Target, a MarR family winged helix-turn-helix transcriptional regulator from Breoghania sp.: MTVEPTERPISFLLTDLARLARRHFAKGLADARLGLTLGEARTLAFVQRLSDTRQSVLAEYLGVEPMTLVGFLDRLEAAGLVERCPDPNDRRAKLIRLTDKAALAIHCFDPLIESIRKQAFAGFSDADIERTFALLQALQTNLATNTPEPAADGNKKTR

Starting minibinder, 63 residues: SEKEKENKEIIESIRKVLRELLETTDSKERRELQRELYQLTRRALDNGISPEELVAVKKEFFQ

Backbone model:
């Protein structure tokens, strides 16, 4: 814990940590020659996590514009890693799911993800690691409990 | 060397688990194999095997 700026906005720290983790993941993808961009790999991971989710929801979780996500999905579908299906309850919506090929191939990301974890927690005791996860999960729960509706302004998407 | 031999054994264990994972149809066995693969991956990284080498090993199974 830094003691200097006790009033530092928590959102700046979280954003910076996410940026750094993504930079490490992007480097790992390139070095391993997996043939996926960061956006494509993140999309694939979120499709796995969210299972049969709507395309609009996926774009929001990724923090990208809808047309940017369409581009990622086009390339992933051409690679046989995702499928787009009409939602039987809403013809205007598409559901995104992993193919069987992708469900197994995602394990190629594990060493990259674990390497980031190992680097991030270098010098931590096991107790400190465990406490860090518990505290972050508590923050997540607090923020999720009263989640505002997404803004209608298309300019607010994160990069 | 002793380190080199240990690393080869870890990688072979990873290959074995990946082969079993491709063949299993039982959901409980699949989850157990995934957990084992996760632990072996951590052990490999702790022992100094690069993430790039581990990705290359896993890519052998998903061409």
């Amino acid at each position: 814990m830094t003691v200097e700026p006790t009033e530092r906005p928590i959102s700046f720290l979280l954003t910076d940590l996410a940026r750094l983790a993504r930079r490490h993941f992007a480097k790992g993808l390139a070095d391993a020659r997996l043939g996926l961009t960061l956006g494509e790999a993140r999309t694939l991971a979120f499709v796995q996590r969210l299972s049969d989710t709507r395309q609009s929801v996926l774009a929001e979780y990724l923090g990208v514009e809808p047309m940017t996500l369409v581009g990622f999905l086009d390339r992933l579908e051409a690679a046989g890693l995702v499928e787009r299906c009409p939602d039987p309850n809403d013809r205007r919506a598409k559901l995104i799911r992993l193919t069987d090929k992708a469900a197994l191939a995602i394990h190629c990301f594990d060493p990259l993800i674990e390497s980031i974890r190992k680097q991030a927690f270098a010098g931590f005791s096991d107790a400190d690691i465990e406490r860090t996860f518990a505290l972050l999960q508590a923050l997540q729960t607090n923020l999720a409990t009263n989640t505002p509706e997404p803004a209608a302004d298309g300019n607010k998407k994160t990069r | 060397s002793e380190k080199e031999k240990e690393n080869k054994e870890i990688i072979e264990s990873i290959r074995k688990v990946l082969r079993e994972l491709l063949e299993t149809t039982d959901s409980k066995e699949r989850r157990e194999l995934q957990r084992e693969l996760y632990q072996l991956t951590r052990r490999a990284l702790d022992n100094g095997i690069s993430p790039e080498e581990l990705v290359a090993v896993k890519k052998e199974f998903f061409q």

The site comprised a helical stretch of the target from Lys101 to Lys118, together with Asp31, Ala32 and loop residue Leu34. The binder met it mainly through its second and third helices. All structures and binding effects described here were computed, and none has been tested experimentally.

## Step 1: Positions 42, 59 and 62

R42Y, K59W and F62L left predicted binding about the same. Binder Trp59 exchanged backbone hydrogen bonds for a hydrophobic patch around target Leu34 and Phe109, while Leu62 stayed against target Cys108. Tyr42 gave up the salt bridge to target Glu114, so gains and losses may have cancelled. The starting design remained the incumbent, the best so far.

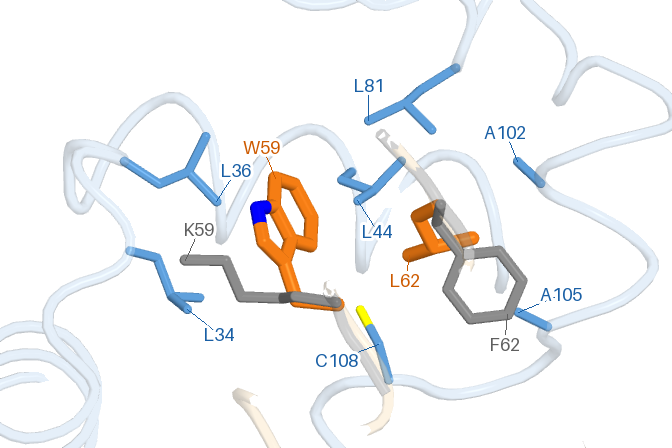
K59W and F62L near target Leu34 and Cys108, the old binder overlaid on the new pose, with old side chains gray, new ones orange and target residues blue. The close-ups each come from a single predicted structure, whose polar contacts are dashed; only those that persist from model to model count as bonds in the text.

## Step 2: Positions 38 and 51

Y38F with P51A made no appreciable difference to predicted affinity, and neither was kept. Lacking a hydroxyl, binder Phe38 lost the hydrogen bond to target Glu114 but still lay against it. Ala51 retained target Pro111 and released Ser115.

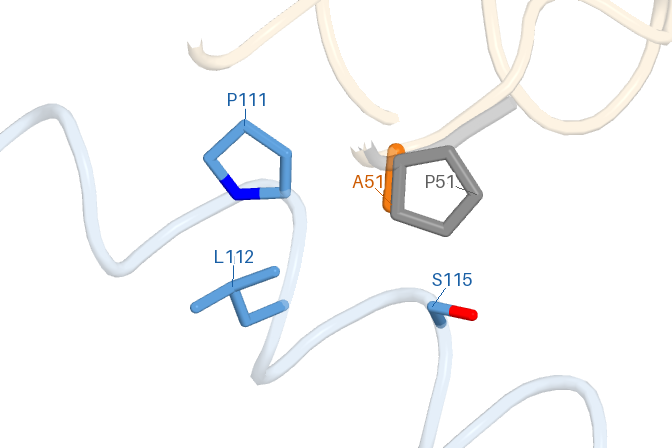
P51A beside target Pro111, Leu112 and Ser115.

## Step 3: Positions 5, 45 and 51

K5R, L45V and P51A produced a large predicted gain and became the incumbent. Binder Val45 added packing against target Lys118, Ala51 reached target Leu112, and binder Asp46 formed a salt bridge with target Arg117. Arg5 made no lasting contact. Smaller side chains may have seated the helices better, although P51A had brought no gain alongside Y38F.

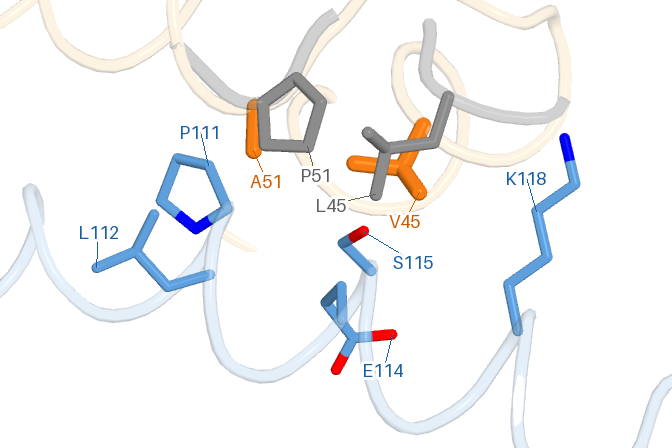
L45V and P51A near target Pro111, Leu112, Glu114 and Lys118.

## Step 4: Positions 42, 45, 55 and 59

Predicted binding was weaker with R42A, V45S, V55L and K59W, which were discarded. Trp59 again found the target's hydrophobic patch, but the binder shifted. Its Ala42 and Ser45 disengaged, and Leu55 left target Pro111 and Leu112. The new packing apparently could not repay the second helix's loosened hold.

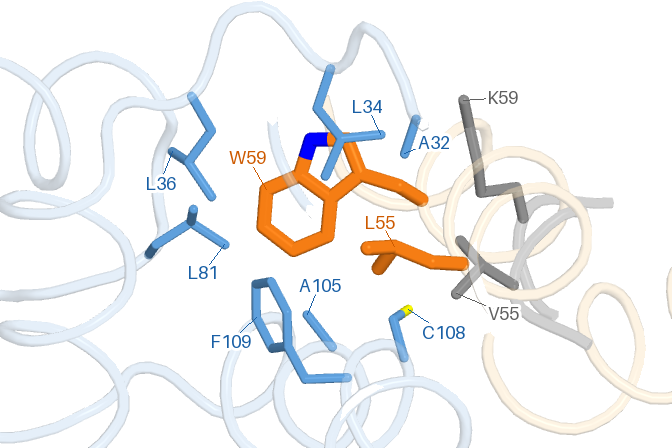
V55L and K59W among target Ala32, Leu34, Cys108 and Phe109.

## Step 5: Positions 21, 52 and 55

L21M, E52L and V55L lowered predicted affinity, leaving the incumbent in place. Binder Leu52 removed an acid from beside target Asp31, and Leu55 kept valine's partners. Met21 only grazed target Leu104, and binder Ala51 lost target Leu112, modest changes that did not clearly explain the result.

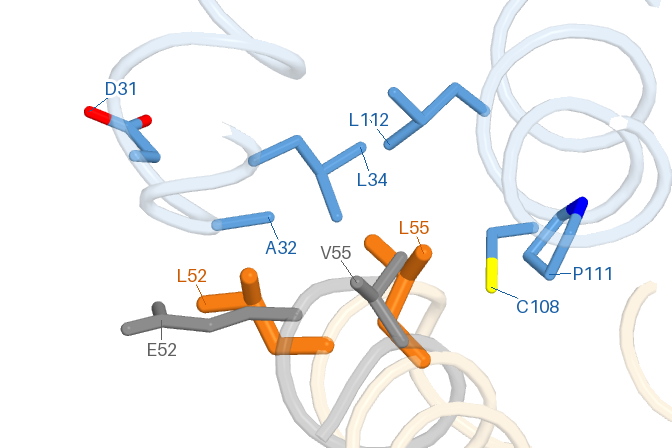
V55L and E52L near target Asp31, Ala32 and Pro111.

## Step 6: Positions 37, 58, 62 and 63

L37F, K58R, F62Y and Q63Y caused a large predicted loss and were dropped. Binder Leu37, Lys58 and Phe62 had lined the target helix around Leu104, His107 and Cys108. Larger replacements may have crowded it, but the variant could not be placed reliably.

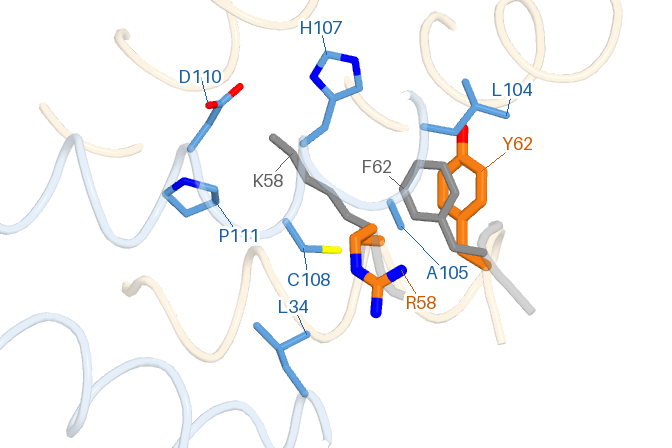
F62Y and K58R overlaid on the earlier pose, near target Leu104, His107 and Cys108.

## Step 7: Positions 21, 22, 52 and 54

With L21P, L22A, E52D and L54V, predicted binding was much weaker, so the incumbent stood. Binder positions 21 and 22 lost touch with target Leu104, and proline probably disturbed the first helix. Val54 still met target Pro111, but Asp52 kept a negative charge near target Asp31 without glutamate's packing.

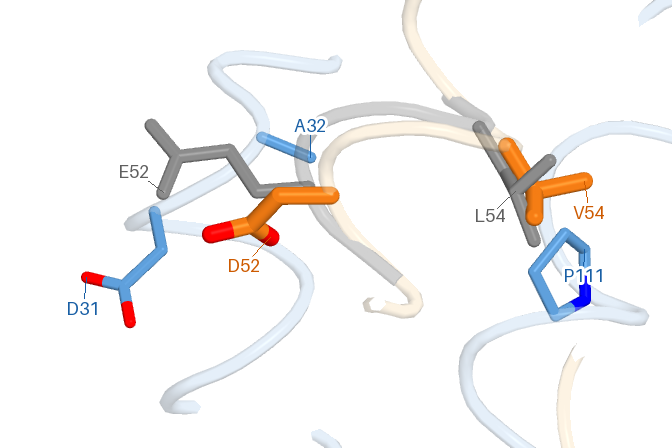
E52D and L54V beside target Asp31, Ala32 and Pro111.

## Step 8: Positions 42 and 46

R42Y and D46Y gave much lower predicted affinity and were rejected. The binder's salt bridges to target Glu114 and Arg117 both vanished; Tyr42 merely brushed those residues, and Tyr46 lay against target Lys118. Since R42Y had been tolerated in step 1, losing Asp46, or both bridges together, may have mattered more.

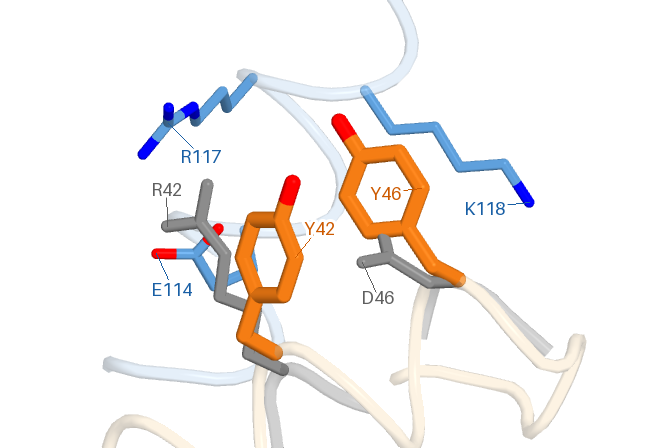
R42Y and D46Y facing target Glu114, Arg117 and Lys118.

## Step 9: Positions 21, 45 and 51

A large predicted loss followed L21Y, V45W and A51V, and none was retained. No dependable pose emerged. Binder Val45 had rested on target Glu114 and Lys118, and Ala51 on Pro111 and Leu112, where extra bulk plausibly did not fit.

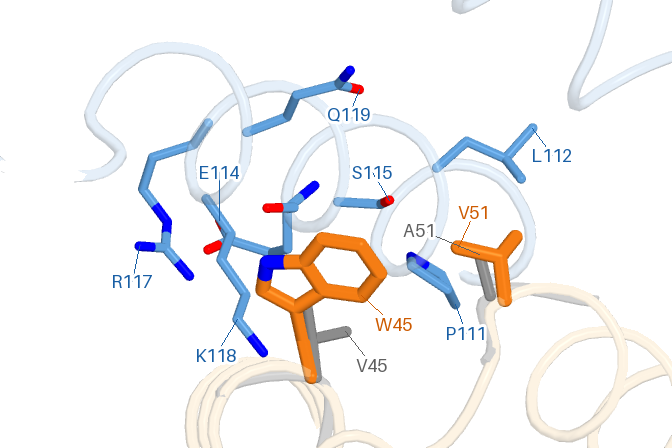
V45W and A51V overlaid on the earlier pose, near target Pro111, Leu112 and Lys118.

## Step 10: Positions 18 and 34

L18M and Q34E strengthened predicted binding, and both entered the incumbent. Binder Met18 lightly touched target Leu104, which leucine had not steadily reached. Glu34 lay against target His107 as glutamine had. An acid could suit a partly protonated histidine, but the contacts offered little explanation.

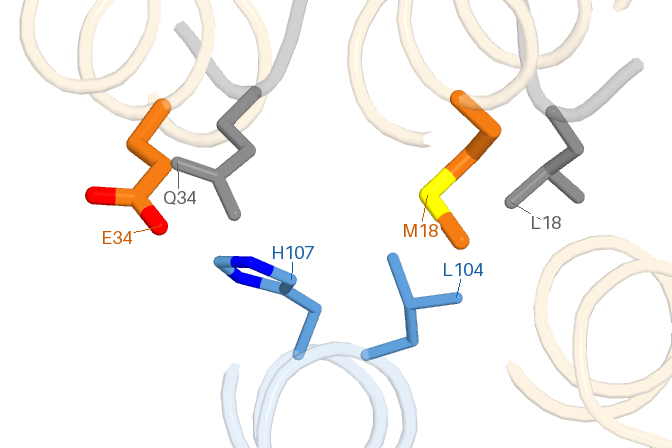
Q34E and L18M beside target His107 and Leu104.

## Step 11: Positions 37, 42, 52 and 55

Predicted affinity fell sharply with L37V, R42S, E52R and V55I, which were set aside. The binder's shorter Val37 scarcely reached target His107, and Ser42 replaced the salt bridge to target Glu114 with a hydrogen bond. Arg52 formed no bridge with target Asp31. Ile55 added target Leu112, evidently too little compensation.

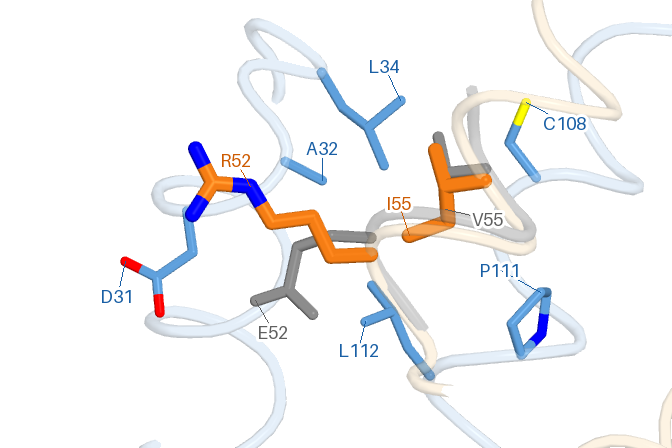
V55I and E52R near target Asp31, Leu34 and Leu112.

## Step 12: Positions 16 and 62

K16E and F62V left predicted affinity essentially level, and the incumbent was unchanged. Binder position 16 stayed clear of the target. Val62 kept target Leu104 and Ala105 while losing Lys101 and Cys108, suggesting that the aromatic ring was dispensable.

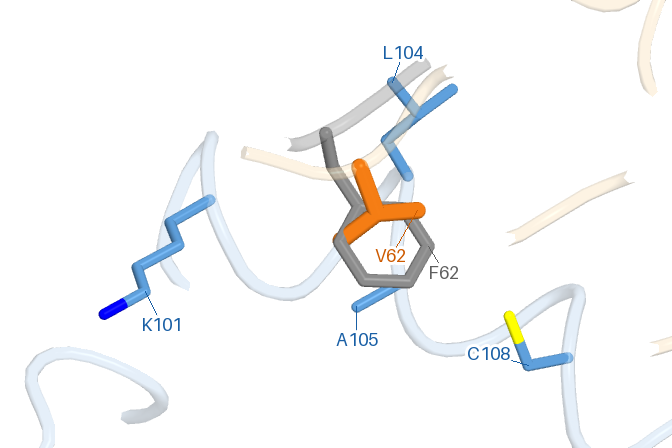
F62V beside target Lys101, Leu104, Ala105 and Cys108.

## Step 13: Positions 18, 22 and 42

M18Q, L22W and R42I weakened predicted binding greatly and went no further. Binder Gln18 withdrew from target Leu104, while Trp22 gained no partner beyond it. Ile42 touched target Glu114 but could not pair with its charge. Binder Lys58 also lost its hydrogen bond to the backbone of target His107.

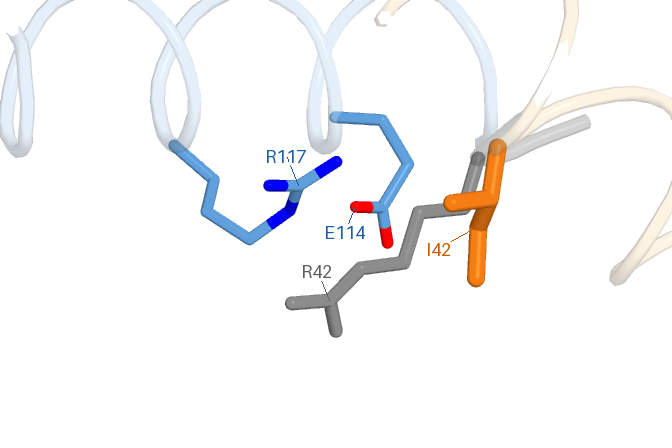
R42I facing target Glu114 and Arg117.

## Step 14: Positions 18, 22, 45 and 54

M18L, L22F, V45K and L54Y brought a large predicted loss, and the incumbent held. The variant's placement was uncertain. Binder Lys45 would have put positive charge near target Lys118, and Tyr54 a broad ring where leucine had fitted against target Pro111; either might have interfered.

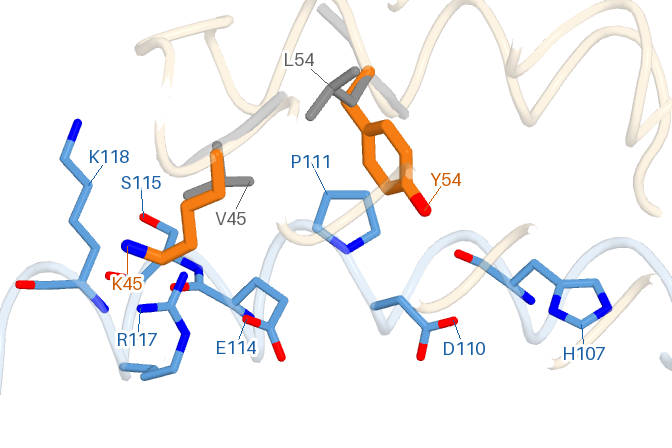
V45K and L54Y overlaid on the earlier pose, near target Pro111, Glu114 and Lys118.

## Step 15: Positions 42, 46, 55 and 58

Predicted binding was far weaker for R42S, D46Q, V55F and K58H, which were not adopted. They removed the binder charges paired with target Glu114 and Arg117, enlarged the residue between target Leu34 and Pro111, and replaced the lysine bonded to target His107. Without a trustworthy pose, the cause stayed unresolved.

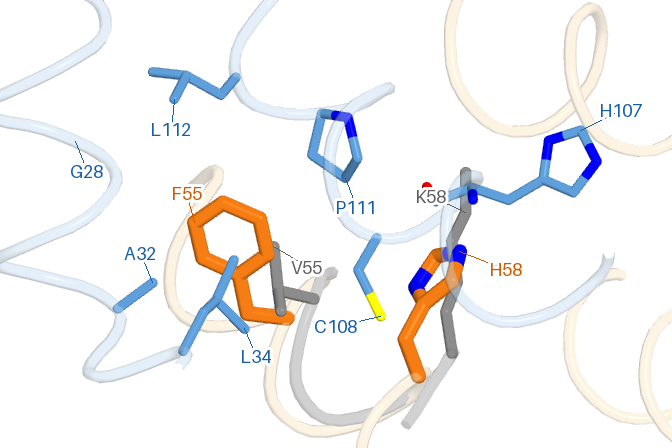
V55F and K58H near target Leu34, His107 and Pro111.

## Step 16: Positions 24, 27, 59 and 62

T24V, S27G, K59L and F62V yielded a predicted gain and were carried forward. Binder Leu59 traded a hydrogen bond with the backbone of target Arg33 for nonpolar packing on Leu34 and Cys108, covering the cysteine that Val62 vacated. Val24 and Gly27 made no persistent contact. Given step 12, K59L was the likeliest contributor, though it was never tested alone.

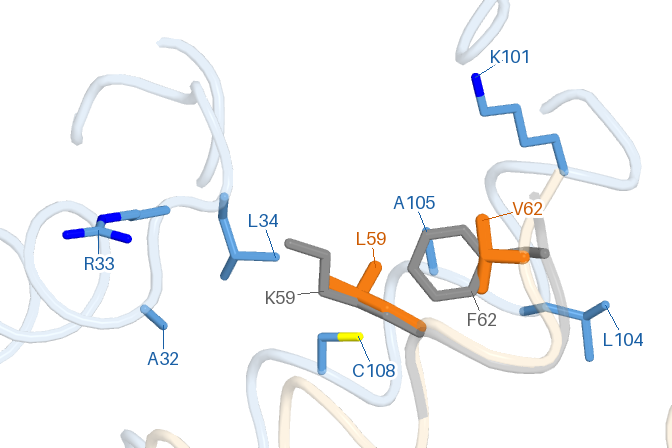
F62V and K59L near target Leu34, Leu104, Ala105 and Cys108.

## Step 17: Positions 52, 58 and 62

E52R, K58A and V62I lowered predicted affinity steeply and were discarded. Binder Arg52 exchanged one like-charge neighbor, target Asp31, for another, Arg33. Ala58 lost both packing and hydrogen bonding with target His107, and Ile62 lost target Lys101. The bridge from binder Asp46 to target Arg117 also disappeared.

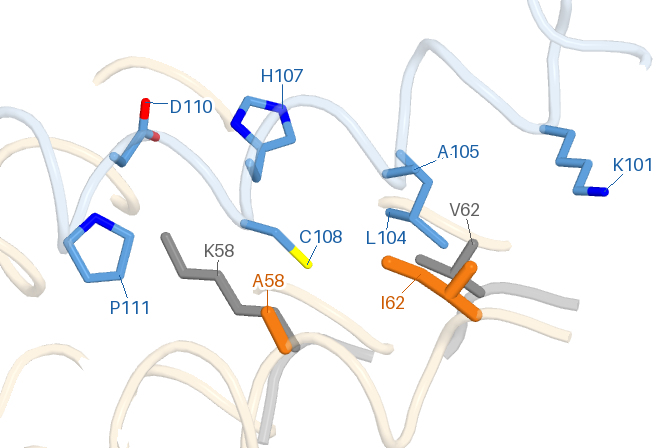
V62I and K58A along target Lys101, His107 and Cys108.

## Step 18: Positions 22, 38 and 54

L22M, Y38W and L54Y resulted in a large predicted loss, and the incumbent stayed. Binder Tyr38 had lain against target Asp110 and hydrogen-bonded to Glu114. No credible pose showed what tryptophan did instead, and L54Y, shared with step 14, was also suspect.

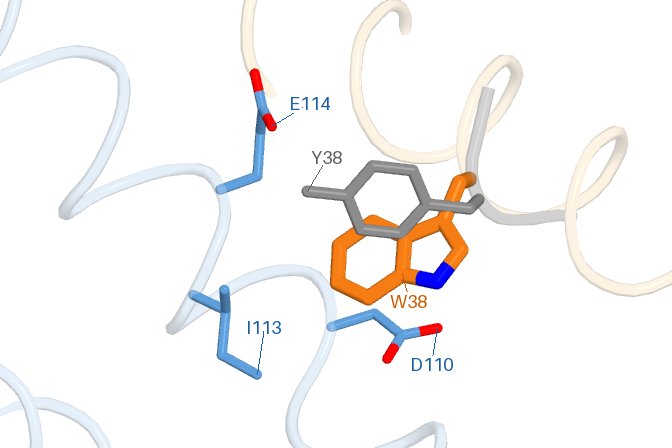
Y38W near target Asp110, Ile113 and Glu114.

## What the target favored

The best design, from step 16, had much stronger predicted binding than the start and a confidently modeled interface: SEKERENKEIIESIRKVMRELLEVTDGKERRELERELYQLTRRAVDNGISAEELVAVKLEFVQ

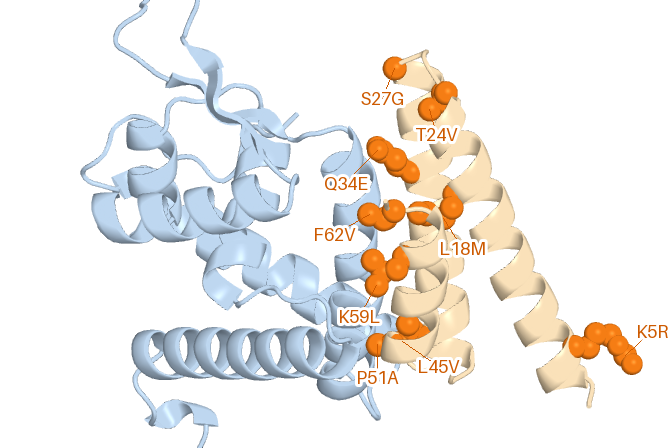
The final complex, target pale blue and binder pale orange, with side chains differing from the start as orange spheres.

The predictions favored a compact nonpolar center: binder Ala51, Leu54 and Val55 around target Pro111, Leu59 against target Leu34 and Cys108, and Val45 beside target Lys118. Binder Leu22 and Val62 covered target Leu104, with valine sufficing at 62.

Polar contacts flanked this center. The favored designs paired binder Arg42 and Tyr38 with target Glu114, and Asp46 with target Arg117, although changes at 38 and 42 were sometimes tolerated. Binder Glu34, Leu37 and Lys58 surrounded target His107, the lysine reaching its backbone.

The predictions argued against added bulk at binder positions 45, 54 and 55, proline within the first helix, replacing Lys58, and removing both salt bridges. Even changing Glu52, despite its like-charged neighbor, target Asp31, never accompanied a gain. Because substitutions always came in groups, these preferences remained inferences about individual positions.